# Fitting a minibinder to a FadR/GntR family regulator

How does a small helical protein grip a surface that mixes oily side chains, exposed backbone and charges of both signs? That is the problem posed by this site on a FadR/GntR family transcriptional regulator from Mycobacteriales.

Target sequence: MAEPSFGHITAHVEAGVTLLASAEAVTVDQLMEVRQLTEVPAAGAAAFRRTDEQLAELRATMYEPTTEVSEEMHLAHQEFHRIVLHAAGNPLLDLVTVPVFKVLSSRFSRDMAPRGVWPGVDADHIGIYDAIAARDSITAMNLMRRHLDQLGDIYKQMDLLRRPS

Starting binder: GKVSLTIETVKELRAIFVRIAETHSSSEIRAAAAWNVGLLDDALEDKAASGDGSDLIEFPEQKVAVWLALIEEAERSQ

Co-folded model of the target and the binder:
Amino acid sequence: MAEPSFGHITAHVEAGVTLLASAEAVTVDQLMEVRQLTEVPAAGAAAFRRTDEQLAELRATMYEPTTEVSEEMHLAHQEFHRIVLHAAGNPLLDLVTVPVFKVLSSRFSRDMAPRGVWPGVDADHIGIYDAIAARDSITAMNLMRRHLDQLGDIYKQMDLLRRPS
Amino acid sequence: GKVSLTIETVKELRAIFVRIAETHSSSEIRAAAAWNVGLLDDALEDKAASGDGSDLIEFPEQKVAVWLALIEEAERSQ
């Protein structure tokens, strides 16, 4: 029997989540619940455990809030969250949460929302970054929770307008 | 498929959503209407910046269908 690797495990999880998404069995609320249960504690752990190199990587994903909409900005936003999960120090958090990002990316793009919603969303990363840089776990968790609540509301609105015939 | 709407029609849709956002009894329907006011404003802004002489704005057919369905739901529920 071949020894499992994170790459093999990730591929199996992604396939399972993709199958459920194709059957439309997975809701926005369910996807965001996974993100809340993993990314909020991960923000706290990252504040405690992050290295200076990880902090620099986190900073590199950040851009000035803007009403311009692009796929690059969407991917950079998601990469911020991936680095937070990684800095938490438990690779199983990445394994569980990264497939959720892929389902959300496949269903939604930023041009499905009014451009005016995104500057505030992107600005939230500033506070989360500052809390992690300061090693303030409680603030990092509270800010991540509020940020993901806002994203959940945005995704739900986009989902209402995405509906296939 | 794509649907072309005149600037006038887009402004009429916007006015309908503004009314729903301001007066409908359901907070969920008010929020959905306000969201679509924002999308229509973005489209009007992009059209004005384009500088072409056409008064037509293209939308995905599915998006127009969703807009009409929301208006129908808002009228049915209040």

Every structure and outcome here is computed, and none is measured. The binder has 78 residues, so residues numbered above 100 belong to the target.

At the start, the binder's second helix lays Trp35 and Leu39 against target Ala113 and Pro114, while Asp42, Glu45 and Asp46 pair with Arg115. Each mutant is built on the best design so far, called the reference, and compared with it.

## Glycine 38 to tyrosine

Which is predicted to bind more tightly, mutant or reference?

Result: The reference, by far. Gly38, in helix 2, grazes target Pro114. With tyrosine, no reliable complex emerges, perhaps because the ring lacks room.

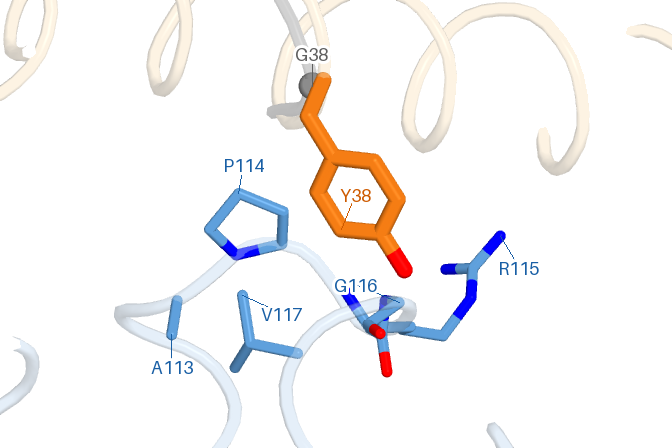
Glycine 38 to tyrosine, overlaid on the reference pose near Pro114, with the old residue gray, the new orange and the target blue. Throughout, dashed lines are the polar contacts of just the one model drawn; some don't hold up in repeat predictions, and the text doesn't count them.

## Leucine 39 to tryptophan, lysine 63 to asparagine

Would we expect this mutant to bind less well?

Result: No, better binding is expected, and it becomes the reference. Trp39 keeps leucine's contacts with Ala113 and Pro114 and adds Met112. Position 63, in helix 3, makes no lasting contact either way. We cannot credit either swap alone.

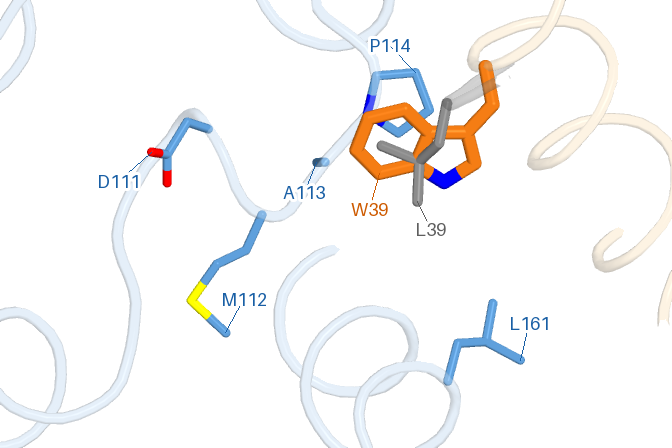
Leucine 39 to tryptophan beside target Met112, Ala113 and Pro114.

## Isoleucine 7 to valine, tryptophan 35 to phenylalanine

Is predicted binding enhanced?

Result: No, it is essentially unaltered, so the reference stays. Phe35 holds Ala113, Pro114 and Gln157 but gives up Ile154, Met158 and Leu161, suggesting that some of tryptophan's reach is dispensable. Position 7, in helix 1, lies outside the interface.

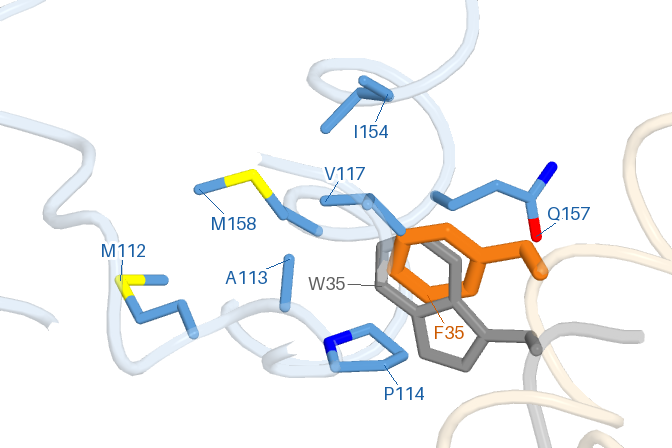
Tryptophan 35 to phenylalanine among target Pro114, Ile154, Gln157 and Met158.

## Glycine 38 to methionine, aspartate 46 to isoleucine

Is the modelled binder better, worse or equivalent?

Result: Far worse, with no dependable pose. Methionine adds bulk beside Pro114, and isoleucine cannot replace aspartate's salt bridge to Arg115. Either could be responsible.

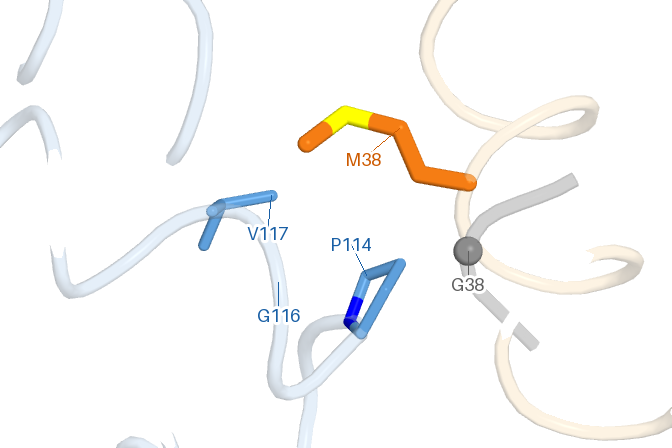
Glycine 38 to methionine near target Pro114, Gly116 and Val117.

## Aspartate 42 to tyrosine

Can anyone tell me whether predicted affinity improves?

Result: No, it drops steeply, and the binder finds no convincing placement. Asp42 pairs with Arg115's charge and hydrogen-bonds to its backbone. A large neutral ring presumably cannot do both jobs.

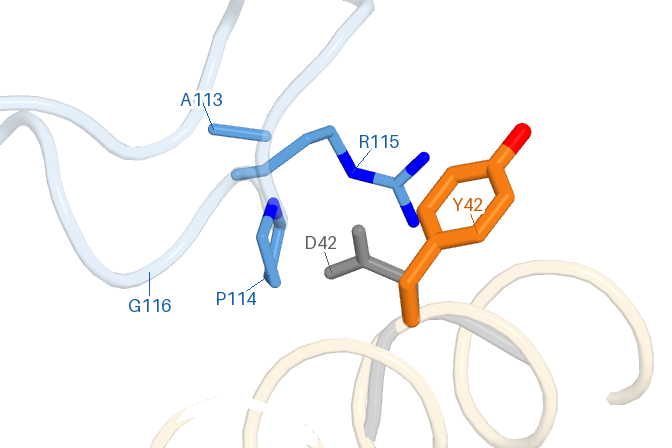
Aspartate 42 to tyrosine, overlaid on the reference pose beside target Pro114 and Arg115.

## Alanine 31 to lysine, tryptophan 35 to phenylalanine

Do we class this mutant as affinity-enhancing, affinity-reducing or neutral in the model?

Result: Affinity-enhancing in the prediction, and both swaps carry forward. Ala31, in helix 2, only brushes Gln157, whereas Lys31 forms a salt bridge with Asp153. Phe35 gains Val117 while losing Met158 and Leu161. Since the earlier Phe35 mutant was neutral, lysine is the likelier contributor, though it is not tested alone.

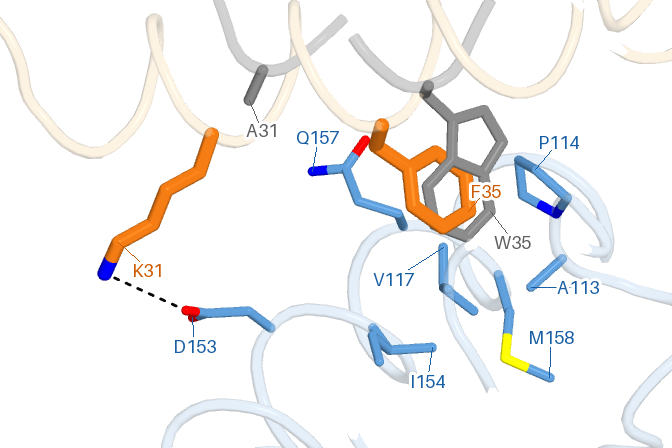
Alanine 31 to lysine and tryptophan 35 to phenylalanine, with target Pro114, Asp153 and Gln157.

## Lysine 31 to serine, aspartate 46 to glutamate

Which is expected to bind more tightly, this mutant or the reference?

Result: The reference is predicted to. Ser31 hardly reaches Asp153, and Glu46, despite keeping its charge, loses Arg115. Two salt bridges vanish together, so their costs cannot be separated.

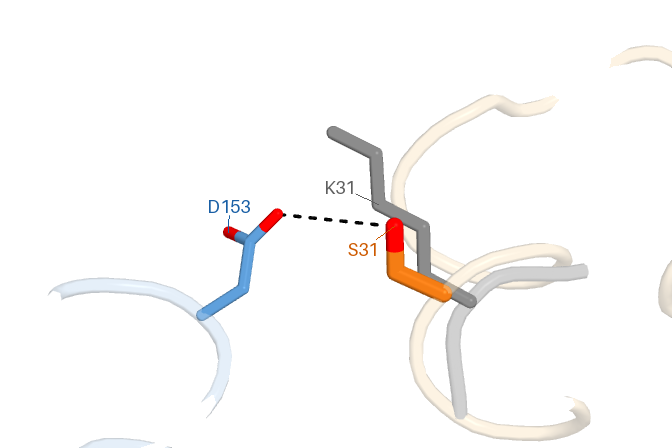
Lysine 31 to serine opposite target Asp153.

## Aspartate 42 to histidine, glutamine 62 to phenylalanine

Is this mutant predicted to bind less well than the reference?

Result: Yes, much weaker binding is predicted, with no trustworthy pose. Histidine removes the carboxylate facing Arg115, a plausible cause given the Tyr42 mutant. Gln62, in helix 3, only skims Leu161 and Pro164, and its swap's share is unknown.

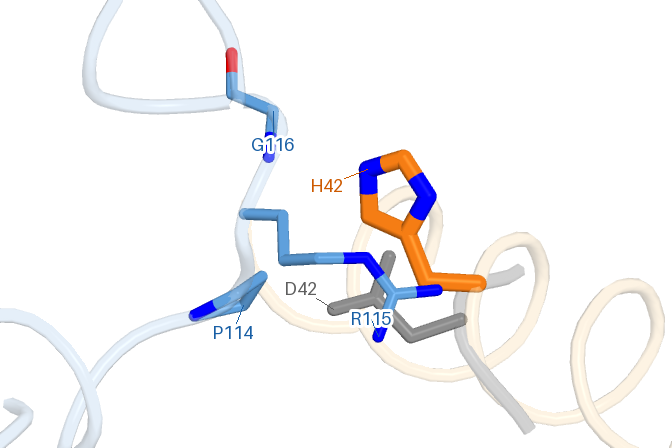
Aspartate 42 to histidine, overlaid on the reference pose near target Arg115.

## Lysine 31 to arginine, phenylalanine 35 to leucine

Do these swaps enhance computed binding?

Result: No, they diminish it. Arg31 preserves the Asp153 salt bridge, but Leu35 loses Ala113, Pro114 and Val117. The binder shifts, and new hydrogen bonds from Asn36 and Asn63 apparently fail to compensate.

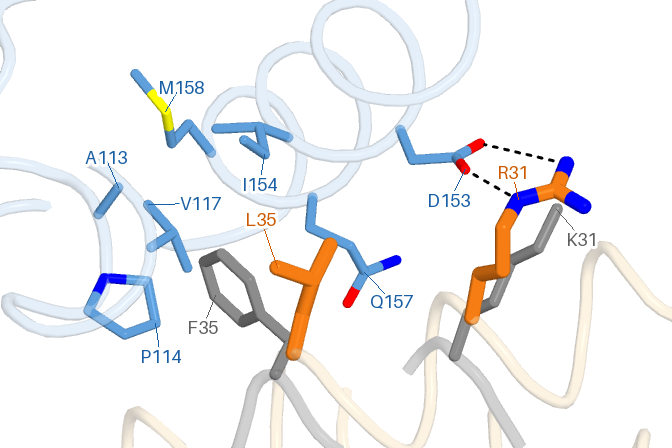
Lysine 31 to arginine and phenylalanine 35 to leucine, with target Pro114, Asp153 and Gln157.

## Phenylalanine 35 to tyrosine, aspartate 46 to serine

Better, worse or equivalent as a predicted binder?

Result: Worse. Tyr35 touches the same residues as phenylalanine, while Ser46 gives up the Arg115 salt bridge. The lost charge is the visible suspect, but the added hydroxyl may also cost something.

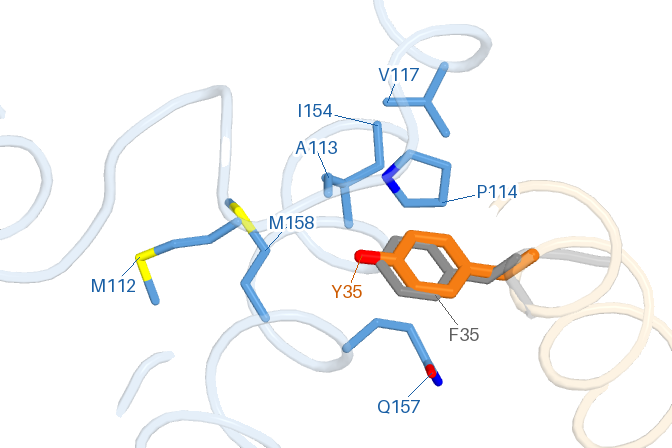
Phenylalanine 35 to tyrosine among target Ala113, Pro114, Ile154 and Gln157.

## Alanine 32 to tyrosine, tryptophan 39 to leucine

Who can say whether affinity improves in the model?

Result: Predicted affinity is steady, and the reference stands. Ala32, in helix 2, scarcely meets Gln157, while Tyr32 rests against it and Leu160. Leu39 surrenders Met112 and Leu161. Gains and losses may cancel.

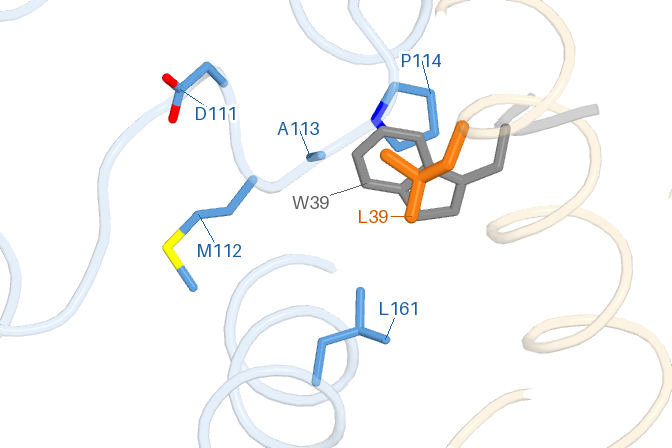
Tryptophan 39 to leucine near target Met112, Pro114 and Leu161.

## Lysine 31 to aspartate

Is this swap predicted to be affinity-enhancing, affinity-reducing or neutral?

Result: Affinity-reducing, as modelled. The salt bridge with Asp153 gives way to two neighbouring negative charges. As a lone swap, this is our cleanest evidence that charge matters here.

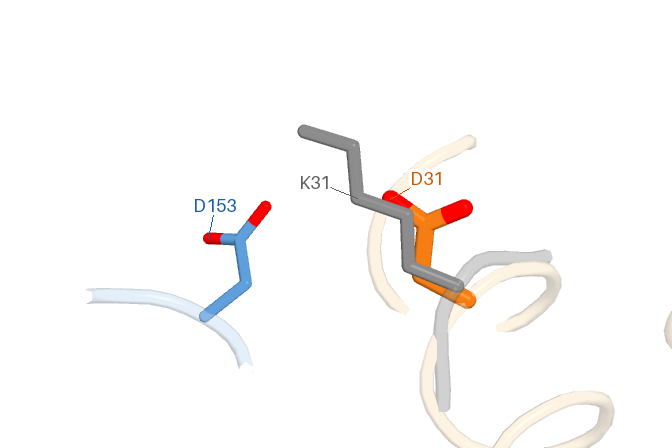
Lysine 31 to aspartate facing target Asp153.

## Tryptophan 39 to leucine

Which is modelled as the tighter binder, mutant or reference?

Result: The mutant, our new reference. Leu39 keeps Ala113 and Pro114 but drops Met112 and Leu161, so the contacts do not explain the gain. We can infer that Tyr32 offset this benefit earlier, and that the first improvement may have owed more to Asn63 than to Trp39.

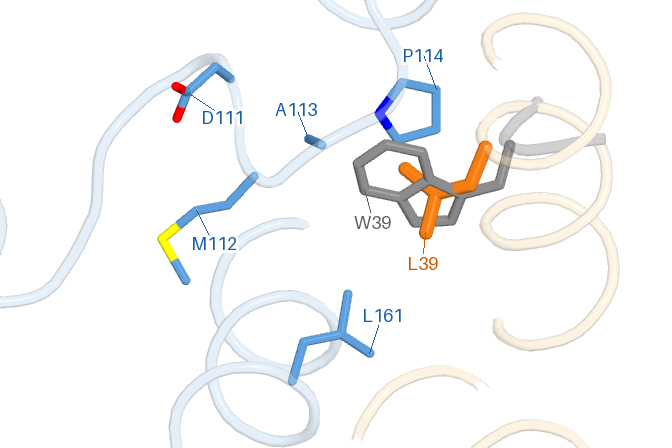
Tryptophan 39 to leucine beside target Ala113 and Pro114, with Met112 and Leu161.

## Phenylalanine 35 to leucine, leucine 39 to serine

Should we expect this mutant to bind less well?

Result: Yes, far weaker binding is predicted. Leu35 retains only Gln157, and Ser39 just grazes Pro114. Together they strip the nonpolar cover from Ala113 and Pro114, probably the cause.

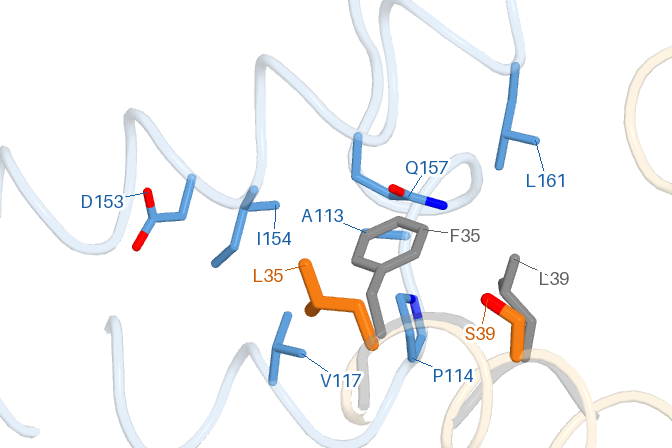
Phenylalanine 35 to leucine and leucine 39 to serine, with target Ala113, Pro114 and Gln157.

## Phenylalanine 35 to tyrosine, glutamine 62 to methionine

Is binding enhanced in the prediction?

Result: No, it is greatly diminished. Tyr35 gains a hydrogen bond to Met112's backbone but loses Met158. In the current reference, Gln62 hydrogen-bonds to Ser165 and the backbones of Leu160 and Arg163. Methionine merely leans on Leu161 and Pro164. Losing those bonds may matter, though the swaps are not separated.

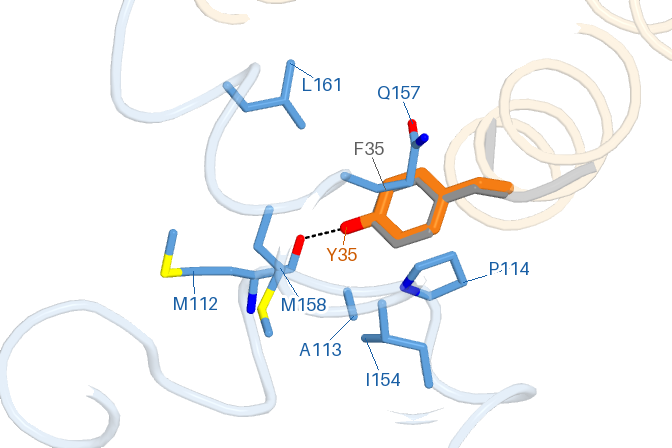
Phenylalanine 35 to tyrosine near target Met112, Pro114 and Met158.

## Aspartate 42 to histidine, glutamine 62 to tryptophan

How do we rate the predicted binder: better, worse or equivalent?

Result: Far worse, and no credible complex forms. Both Asp42's hold on Arg115 and Gln62's hydrogen-bonding amide are removed, and either loss might suffice.

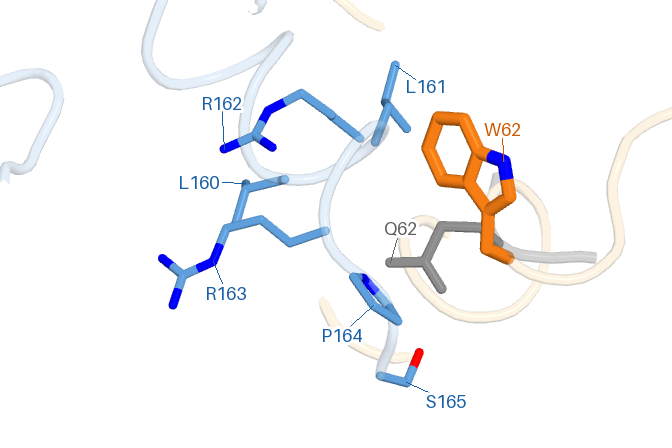
Glutamine 62 to tryptophan, overlaid on the reference pose along target Leu160 to Ser165.

## Glycine 38 to phenylalanine, alanine 65 to histidine

Could someone tell me whether computed affinity improves?

Result: No, it drops. Phe38 settles against Pro114, Gly116 and Val117, so a ring can fit, but Leu39 loses Ala113. In helix 3, His65 brushes Ser165, where alanine made no lasting contact. Bulk at 38 may disturb neighbouring packing.

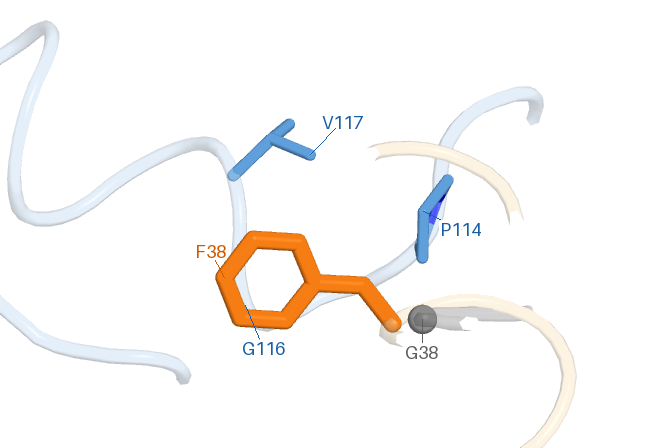
Glycine 38 to phenylalanine against target Pro114, Gly116 and Val117.

## What does this target want?

The best design carries alanine 31 to lysine, tryptophan 35 to phenylalanine and lysine 63 to asparagine, with Leu39 restored. Its modelled interface is confident, and it is predicted to bind far better than the start.

Final binder: GKVSLTIETVKELRAIFVRIAETHSSSEIRKAAAFNVGLLDDALEDKAASGDGSDLIEFPEQNVAVWLALIEEAERSQ

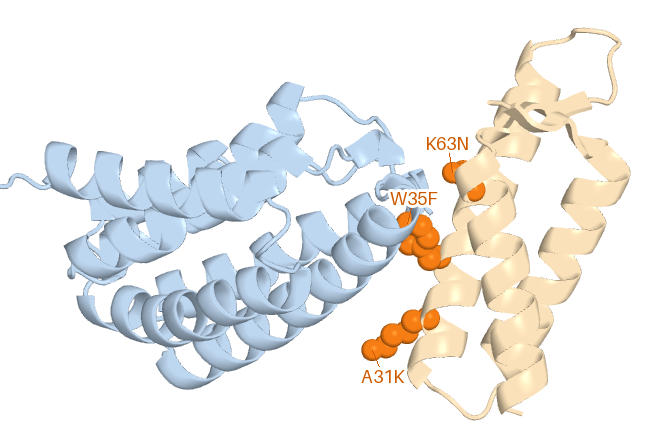
The final complex, with the target pale blue, the binder pale orange and side chains that differ from the start as orange spheres.

The predictions favor a nonpolar centre, Phe35 and Leu39, over target Ala113 and Pro114. Around it they favor matched charges: Lys31 opposite Asp153, and Asp42, supported by Glu45 and Asp46, at Arg115. On helix 3, Gln62 supplies hydrogen bonds to the target's tail, while Asn63 and Val66 rest on Leu161.

They disfavor rings at 42, negative charge at 31 and tryptophan in place of Leu39. Mutants that enlarge Gly38, put leucine or tyrosine at 35, or replace Asp46 or Gln62 also fare worse, though most of that evidence comes from paired swaps. Extra contact alone is no reason to expect tighter binding.